Mutating a Minibinder Against a Pentatricopeptide Repeat Protein

The target is a pentatricopeptide repeat-containing protein from Rhododendron, possibly a single domain of it: MIVTCSTNRQSSEALRLFQEMQLANVVPVSVLLACGDVGALRTGKVVHEFIESRRFEIDLKLGTALVDMYAKCGDIDNSLTVFNAMNKKDMFAWIPVIVGLASHGLGELALDYFSRMICEQTMPDSITFICVLSAFSPVGLADMGLNYFNVMNDVYGISPKLEHYR

The starting minibinder has the sequence: SQRLRMMLQAGKLYIYFLEQRREKYGGKFDSDVEELRKELKSLGRAVKKADLSDPEEVKRLEQRAKEILKRMRELRKRMRAAQ

Modelled complex:
């Protein structure tokens, strides 16, 4: 089955990359990244089916790209399926899963995955940690007497500055 | 020691979410939640008193934190399954 091109310029680039992938019999991560960036879920699914039909090994880089593509396209179920099947995971797989779960109203499950990440990974950086925290309701954090300033200071030793909160 | 402090923050978030669901279960899990809250508070006190430059002490405290977080994940699963 040949993926039909949409009128979107980024969708056209994804289709072109996919056609090159089929001709060269390789699996470029850039195709999946492009699909995620423009929300081209149908194209991303076709690429995923190509990967499975050609029995390519889904290594860390390819698995991470699939997870990210599905999460950005809003298909959290497939994102989780790929994520949970991966033998190894890096931060670039964890973050889209956690943020995607939280944004789909599954905050408790997102916290399960966040707690697994910090137990299995050394450290997210401060920007990543803020992204994860912001996926939980700021109102909920306030109800517990938590705020981003106190959490960042407690974990990273970062003192807030007025210009940082514009 | 940043990882350990991050684990403590995750635990506090867990307690918040478990508390939000307590009314749904009529107090069935109140003692489980309170036990985890006490464990987390005890760990927090231990972290404040610890020599965090000692890698073996940090390792022991991180293991306690991992066990608490694991029990929190399991409690959330039990609460969801109880519906």
């Amino acid at each position: 089955m040949i993926v039909t091109c949409s009128t979107n310029r980024q969708s056209s680039e994804a289709l072109r990359l996919f056609q090159e992938m089929q001709l060269a019999n390789v699996v470029p991560v850039s195709v999946l990244l492009a699909c995620g960036d423009v929300g081209a879920l149908r194209t991303g699914k076709v690429v995923h089916e190509f990967i499975e039909s050609r029995r390519f090994e889904i290594d860390l880089k390819l698995g991470t790209a699939l997870v990210d593509m599905y999460a950005k396209c809003g298909d959290i179920d497939n994102s989780l399926t790929v994520f949970n099947a991966m033998n190894k995971k890096d931060m670039f797989a964890w973050i889209p899963v956690i943020v995607g779960l939280a944004s789909h109203g599954l905050g408790e499950l997102a916290l399960d995955y966040f707690s697994r990440m910090i137990c299995e990974q050394t450290m997210p950086d401060s920007i990543t940690f803020i992204c994860v925290l912001s996926a939980f309701s700021p109102v909920g954090l306030a109800d517990m007497g938590l705020n981003y300033f106190n959490v960042m200071n407690d974990v990273y030793g970062i003192s807030p500055k007025l210009e940082h909160y514009r | 020691s940043q990882r350990l402090r991050m684990m403590l923050q995750a635990g506090k978030l867990y307690i918040y979410f478990l508390e939000q669901r307590r009314e749904k279960y009529g107090g069935k899990f109140d003692s489980d939640v309170e036990e985890l809250r006490k464990e987390l508070k005890s760990l927090g006190r231990a972290v404040k008193k610890a020599d965090l430059s000692d890698p073996e002490e940090v390792k022991r405290l991180e293991q306690r934190a991992k066990e608490i977080l694991k029990r929190m994940r399991e409690l959330r699963k039990r609460m969801r399954a109880a519906q």

All structures and binding effects described here are computed predictions rather than measurements.

Once Y14E is made, the predicted interaction with the target is undermined. In the binder's first helix, Tyr14 rests against the target's Leu111 and hydrogen-bonds to Asp112 and Ser115. The mutant cannot be placed reliably, probably because glutamate removes the ring and brings negative charge near Asp112.

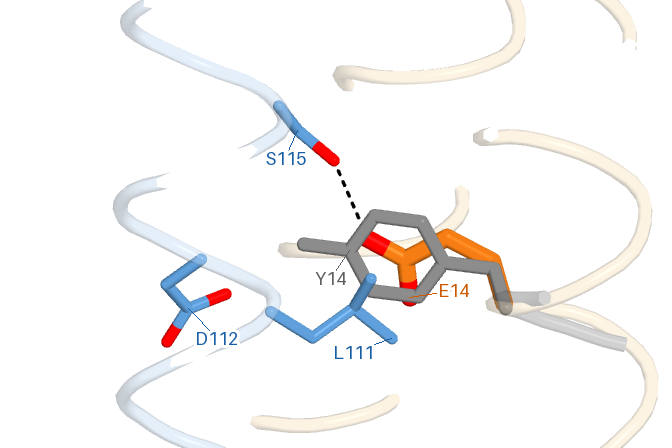
Y14E beside target Leu111, Asp112 and Ser115, with the old side chain gray, the new one orange and target residues blue. Each close-up shows one of several predicted models, with close polar atoms joined by dashes; the text follows the consensus of the predictions, so the two can differ.

K66R appears neutral for predicted binding. Lys66, in the binder's third helix, touches target Cys119. Arginine, similarly long and positive, keeps this contact and adds a hydrogen bond to the Cys119 backbone without evident benefit. Lysine is retained.

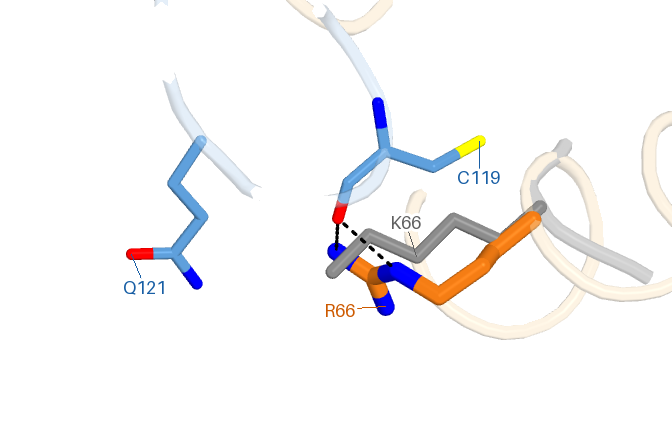
K66R beside target Cys119 and Gln121.

Against the target, the F17L mutant is predicted to perform far better than the parent sequence. Phe17, in the first helix, meets target Glu108, Leu111 and Phe136. Leucine gives up Leu111, while binder Leu13 gains target Leu133 and binder Leu69 loses target Ser115. The smaller side chain may let the helix settle more comfortably against the hydrophobic surface. This mutant becomes the parent sequence.

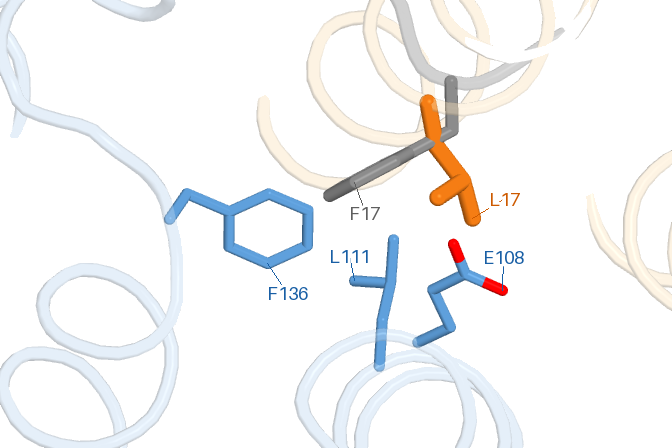
F17L beside target Glu108, Leu111 and Phe136.

L13I greatly weakens predicted binding. Leu13, a turn from binder position 17, lies against target Leu111 and Leu133. Isoleucine keeps Leu111 but exchanges Leu133 for Phe136 and Met144. Since both side chains are hydrophobic, shape is the likely cause: isoleucine branches nearer the backbone and suits a helix less well.

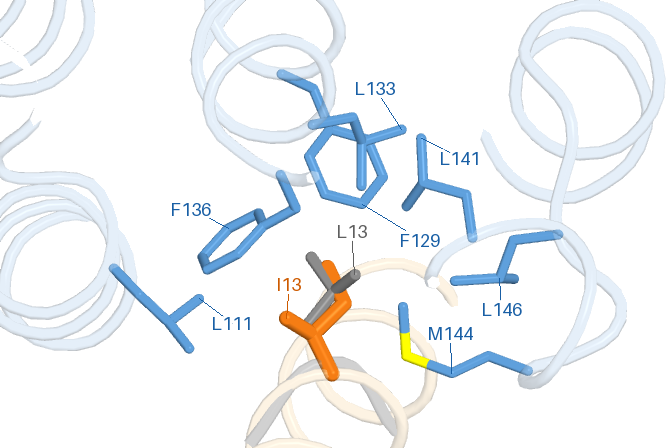
L13I among target Leu111, Phe129, Leu133, Phe136, Leu141, Met144 and Leu146.

Once L13S is introduced, the design is expected to be a much weaker binder. No dependable binding arrangement emerges. Small, polar serine presumably leaves unfilled the space that leucine occupies beside target Leu111 and Leu133.

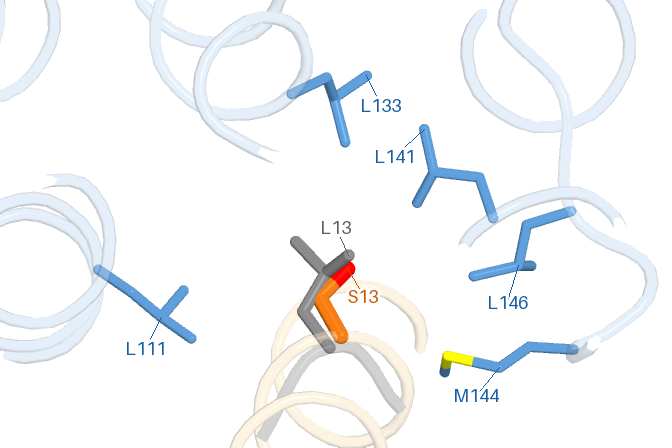
L13S laid onto the parent's pose, near target Leu111, Leu133, Leu141, Met144 and Leu146.

With L13N, the modelled interaction is severely undermined, and the binder's placement is again uncertain. Asparagine approaches leucine in size, but its amide would find few hydrogen-bond partners among these nonpolar target side chains. Size alone seems insufficient.

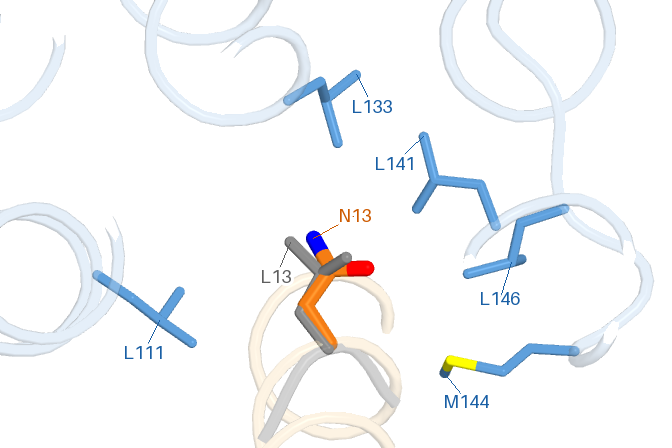
L13N laid onto the parent's pose, near target Leu111, Leu133, Leu141, Met144 and Leu146.

K12A appears to compromise predicted binding. Lys12, in the first helix, touches target Leu146, whereas alanine meets Tyr148 and Met152 as the binder shifts position. Contacts form farther along the target sequence, but binder Arg5 loses target Asp154, and binder Met6 loses Phe114 and Ile118. The long lysine side chain may help hold the helix in register.

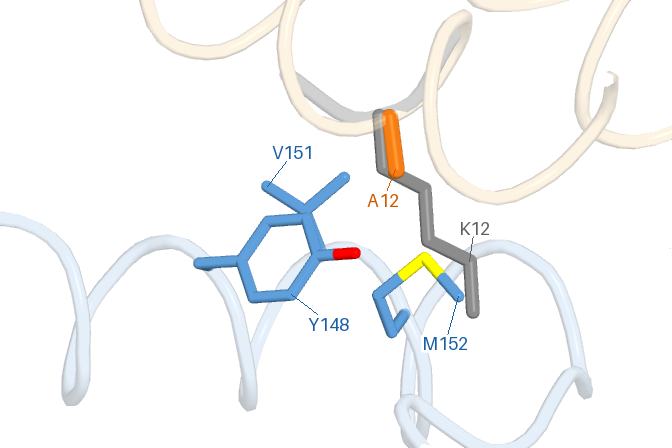
K12A with the old binder laid onto the new pose, near target Tyr148, Val151 and Met152.

The A10F mutant performs far worse than the parent sequence in the prediction. Ala10, in the first helix, only grazes target Leu111 and Ile118, yet phenylalanine yields no trustworthy complex. Light contact need not mean spare room, and the ring probably wedges the helices apart.

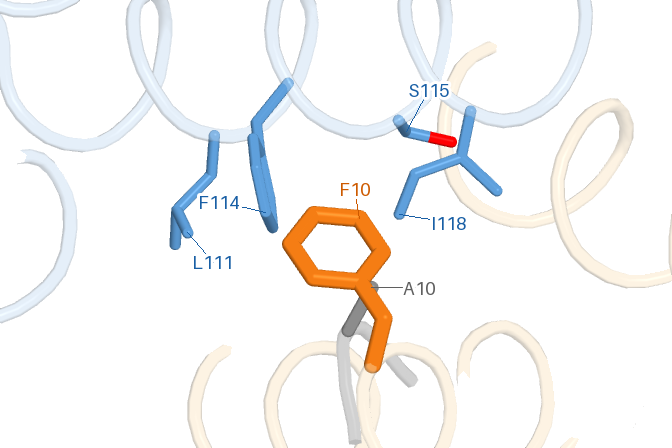
A10F beside target Leu111, Phe114, Ser115 and Ile118.

Q2S sharply weakens computed binding. Near the binder's amino terminus, Gln2 leans on target Tyr156, while serine merely brushes Met123. Binder Arg3 gains a hydrogen bond to the target's Cys119 backbone, but binder Arg5 loses Asp154. Serine seems too short to secure this end of the helix.

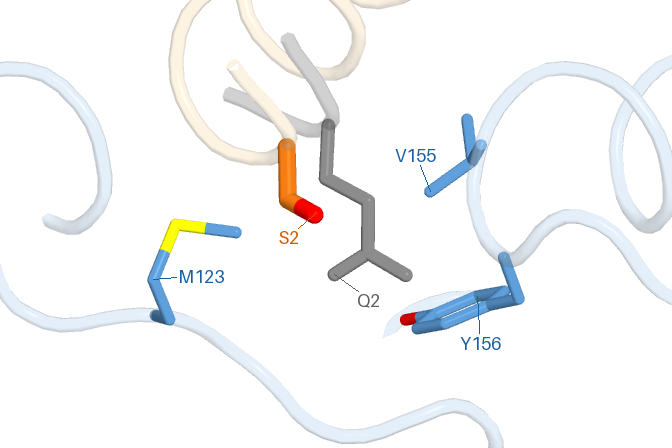
Q2S near target Met123, Val155 and Tyr156.

Once L69A is introduced, the design becomes a far weaker binder in the model. Leu69 extends from the third helix to target Cys119, and with alanine the binding arrangement is unresolved. Leucine's bulk may support both this contact and the binder's own helical packing.

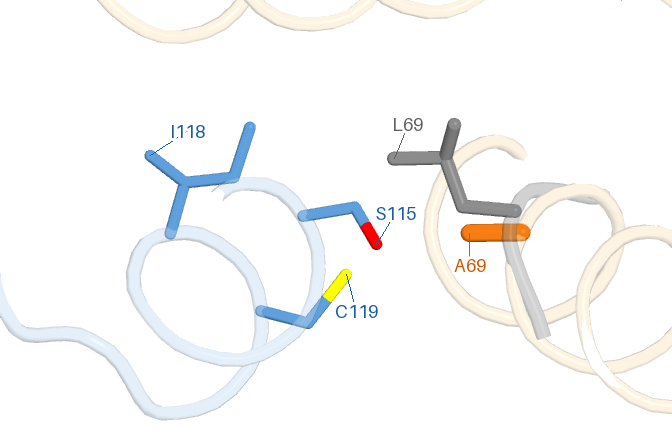
L69A laid onto the parent's pose, near target Ser115, Ile118 and Cys119.

With R73E, the predicted interaction is preserved at about the parent's level. Arg73, in the third helix, contacts target Asp112 and Arg116 and hydrogen-bonds to Ser115. Glutamate forms a salt bridge with Arg116 but sits near the like-charged Asp112, and binder Tyr14 loses its hydrogen bond to Ser115. Gains and losses plausibly cancel where the target offers both charges. Arginine is retained.

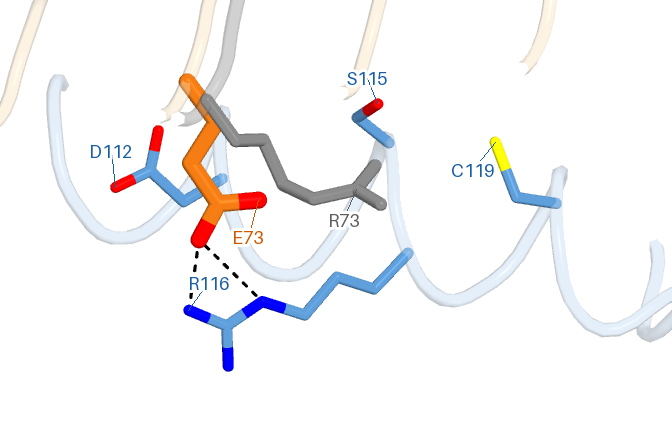
R73E beside target Asp112, Ser115, Arg116 and Cys119.

Y14I appears to compromise predicted binding severely, leaving no credible placement. Isoleucine can neither make tyrosine's hydrogen bonds to target Asp112 and Ser115 nor match its broad face against Leu111. Together with Y14E, this suggests that the position needs both a ring and a polar tip.

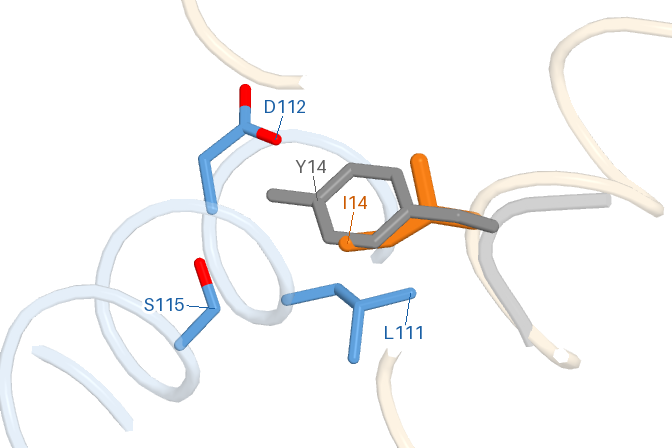
Y14I beside target Leu111, Asp112 and Ser115.

The K66W mutant is predicted to perform far worse than the parent sequence. In the current parent, Lys66 touches target Cys119 and hydrogen-bonds to its backbone. Tryptophan only skims Ile118, Cys119 and Gln121, and hydrogen bonds from binder Arg3 and Tyr14 to the target also disappear. This site apparently accepts flexible, positive lysine or arginine more readily than a rigid ring.

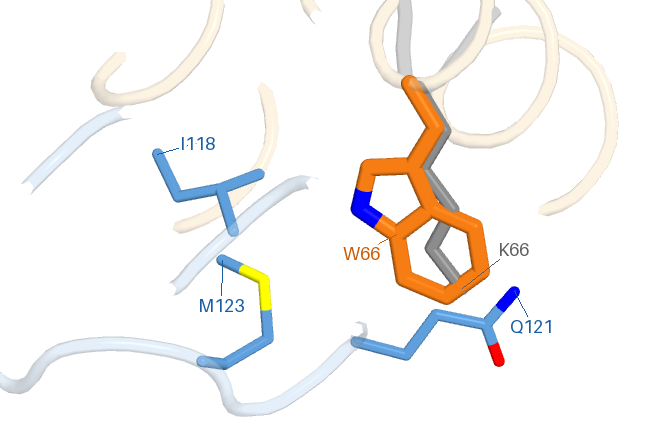
K66W with the old binder laid onto the new pose, near target Ile118, Gln121 and Met123.

R76E greatly weakens predicted binding. Arg76, in the third helix, forms salt bridges with target Glu108 and Asp112, and the mutant has no reliable docked position. Unlike position 73, this position has only acidic partners, so reversing the charge probably turns attraction into repulsion.

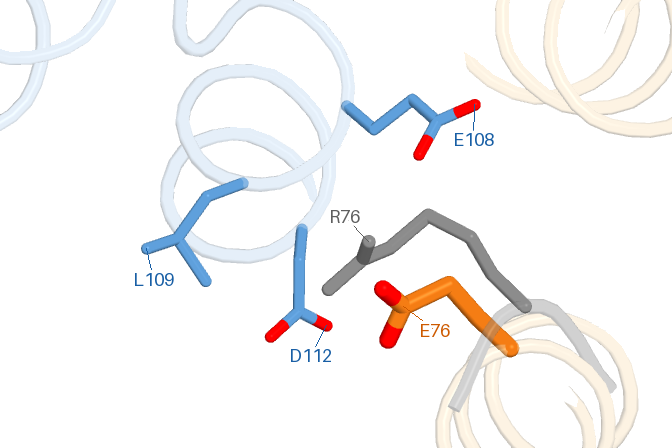
R76E beside target Glu108, Leu109 and Asp112.

Once Q9I is introduced, the design is expected to be a tighter binder. Gln9, in the first helix, touches target Val151 and hydrogen-bonds to Asp154. Isoleucine gives up that bond, keeps Val151 and reaches Phe129, while binder Arg3 gains contact with target Ile118 and binder Met6 loses Phe114. The added hydrophobic contact likely outweighs a hydrogen bond that competes with water. This mutant becomes the parent sequence.

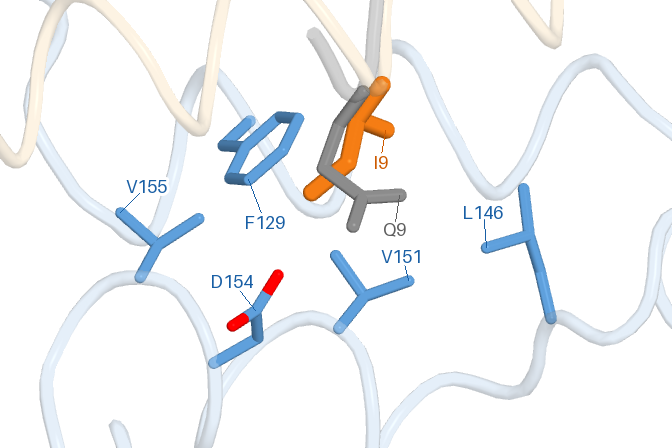
Q9I among target Phe129, Leu146, Val151, Asp154 and Val155.

With R73N, the computed interaction is badly undermined, and the complex cannot be modelled with confidence. Arginine contacts target Asp112, Ser115 and Arg116, and glutamate, in the previous parent, pairs with Arg116. Asparagine, shorter and uncharged, may be unable to replace either arrangement.

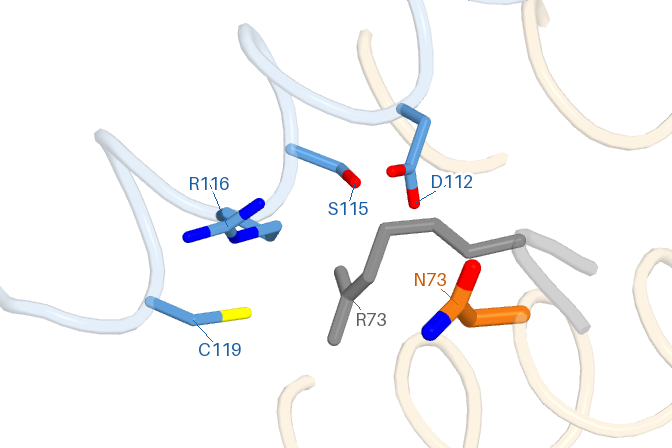
R73N beside target Asp112, Ser115, Arg116 and Cys119.

L13R appears to compromise predicted binding heavily. Leu13 now nestles among target Leu111, Leu133, Phe136 and Met144, and arginine gives no convincing bound structure. Burying a charge there would be costly, consistent with a site that favors both leucine's shape and its nonpolar character.

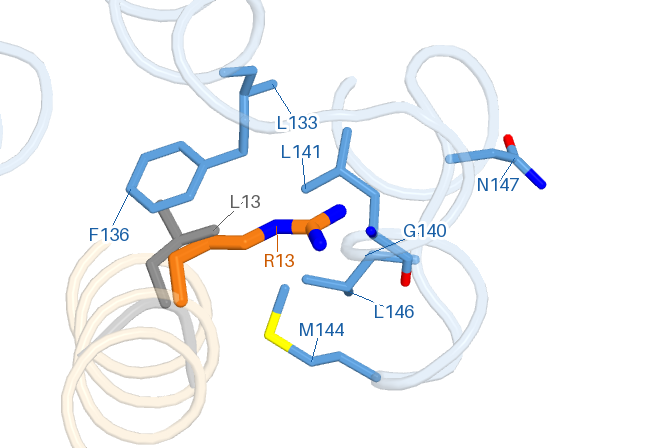
L13R laid onto the parent's pose, near target Leu133, Phe136, Gly140, Leu141, Met144, Leu146 and Asn147.

The best design overall is Q9I+F17L, which has a confidently modelled interface and is predicted to bind far better than the starting design. Its sequence is: SQRLRMMLIAGKLYIYLLEQRREKYGGKFDSDVEELRKELKSLGRAVKKADLSDPEEVKRLEQRAKEILKRMRELRKRMRAAQ

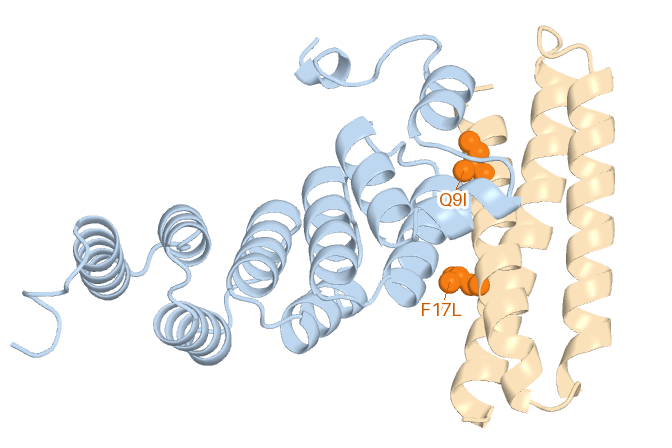
The final complex, with the target pale blue, the binder pale orange and the side chains that differ from the start as orange spheres.

The predictions favor a closely fitted hydrophobic face on the binder's first helix: isoleucine at position 9 against target Phe129 and Val151, a small residue at 10, leucine at 13 among Leu111, Leu133, Phe136 and Met144, and leucine rather than phenylalanine at 17. Binder Tyr14 supplies a ring and hydrogen bonds to target Asp112 and Ser115, while Gln2 and Lys12 appear to need their length. On the third helix, the predictions favor lysine or arginine at 66 and leucine at 69 beside target Cys119, a charged residue of either sign at 73, and a positive one at 76 facing Glu108 and Asp112. They disfavor bulky rings at 10 and 66, polar or beta-branched residues at 13, replacing the tyrosine at 14, shortening 2, 12 or 69, asparagine at 73, and negative charge at 76.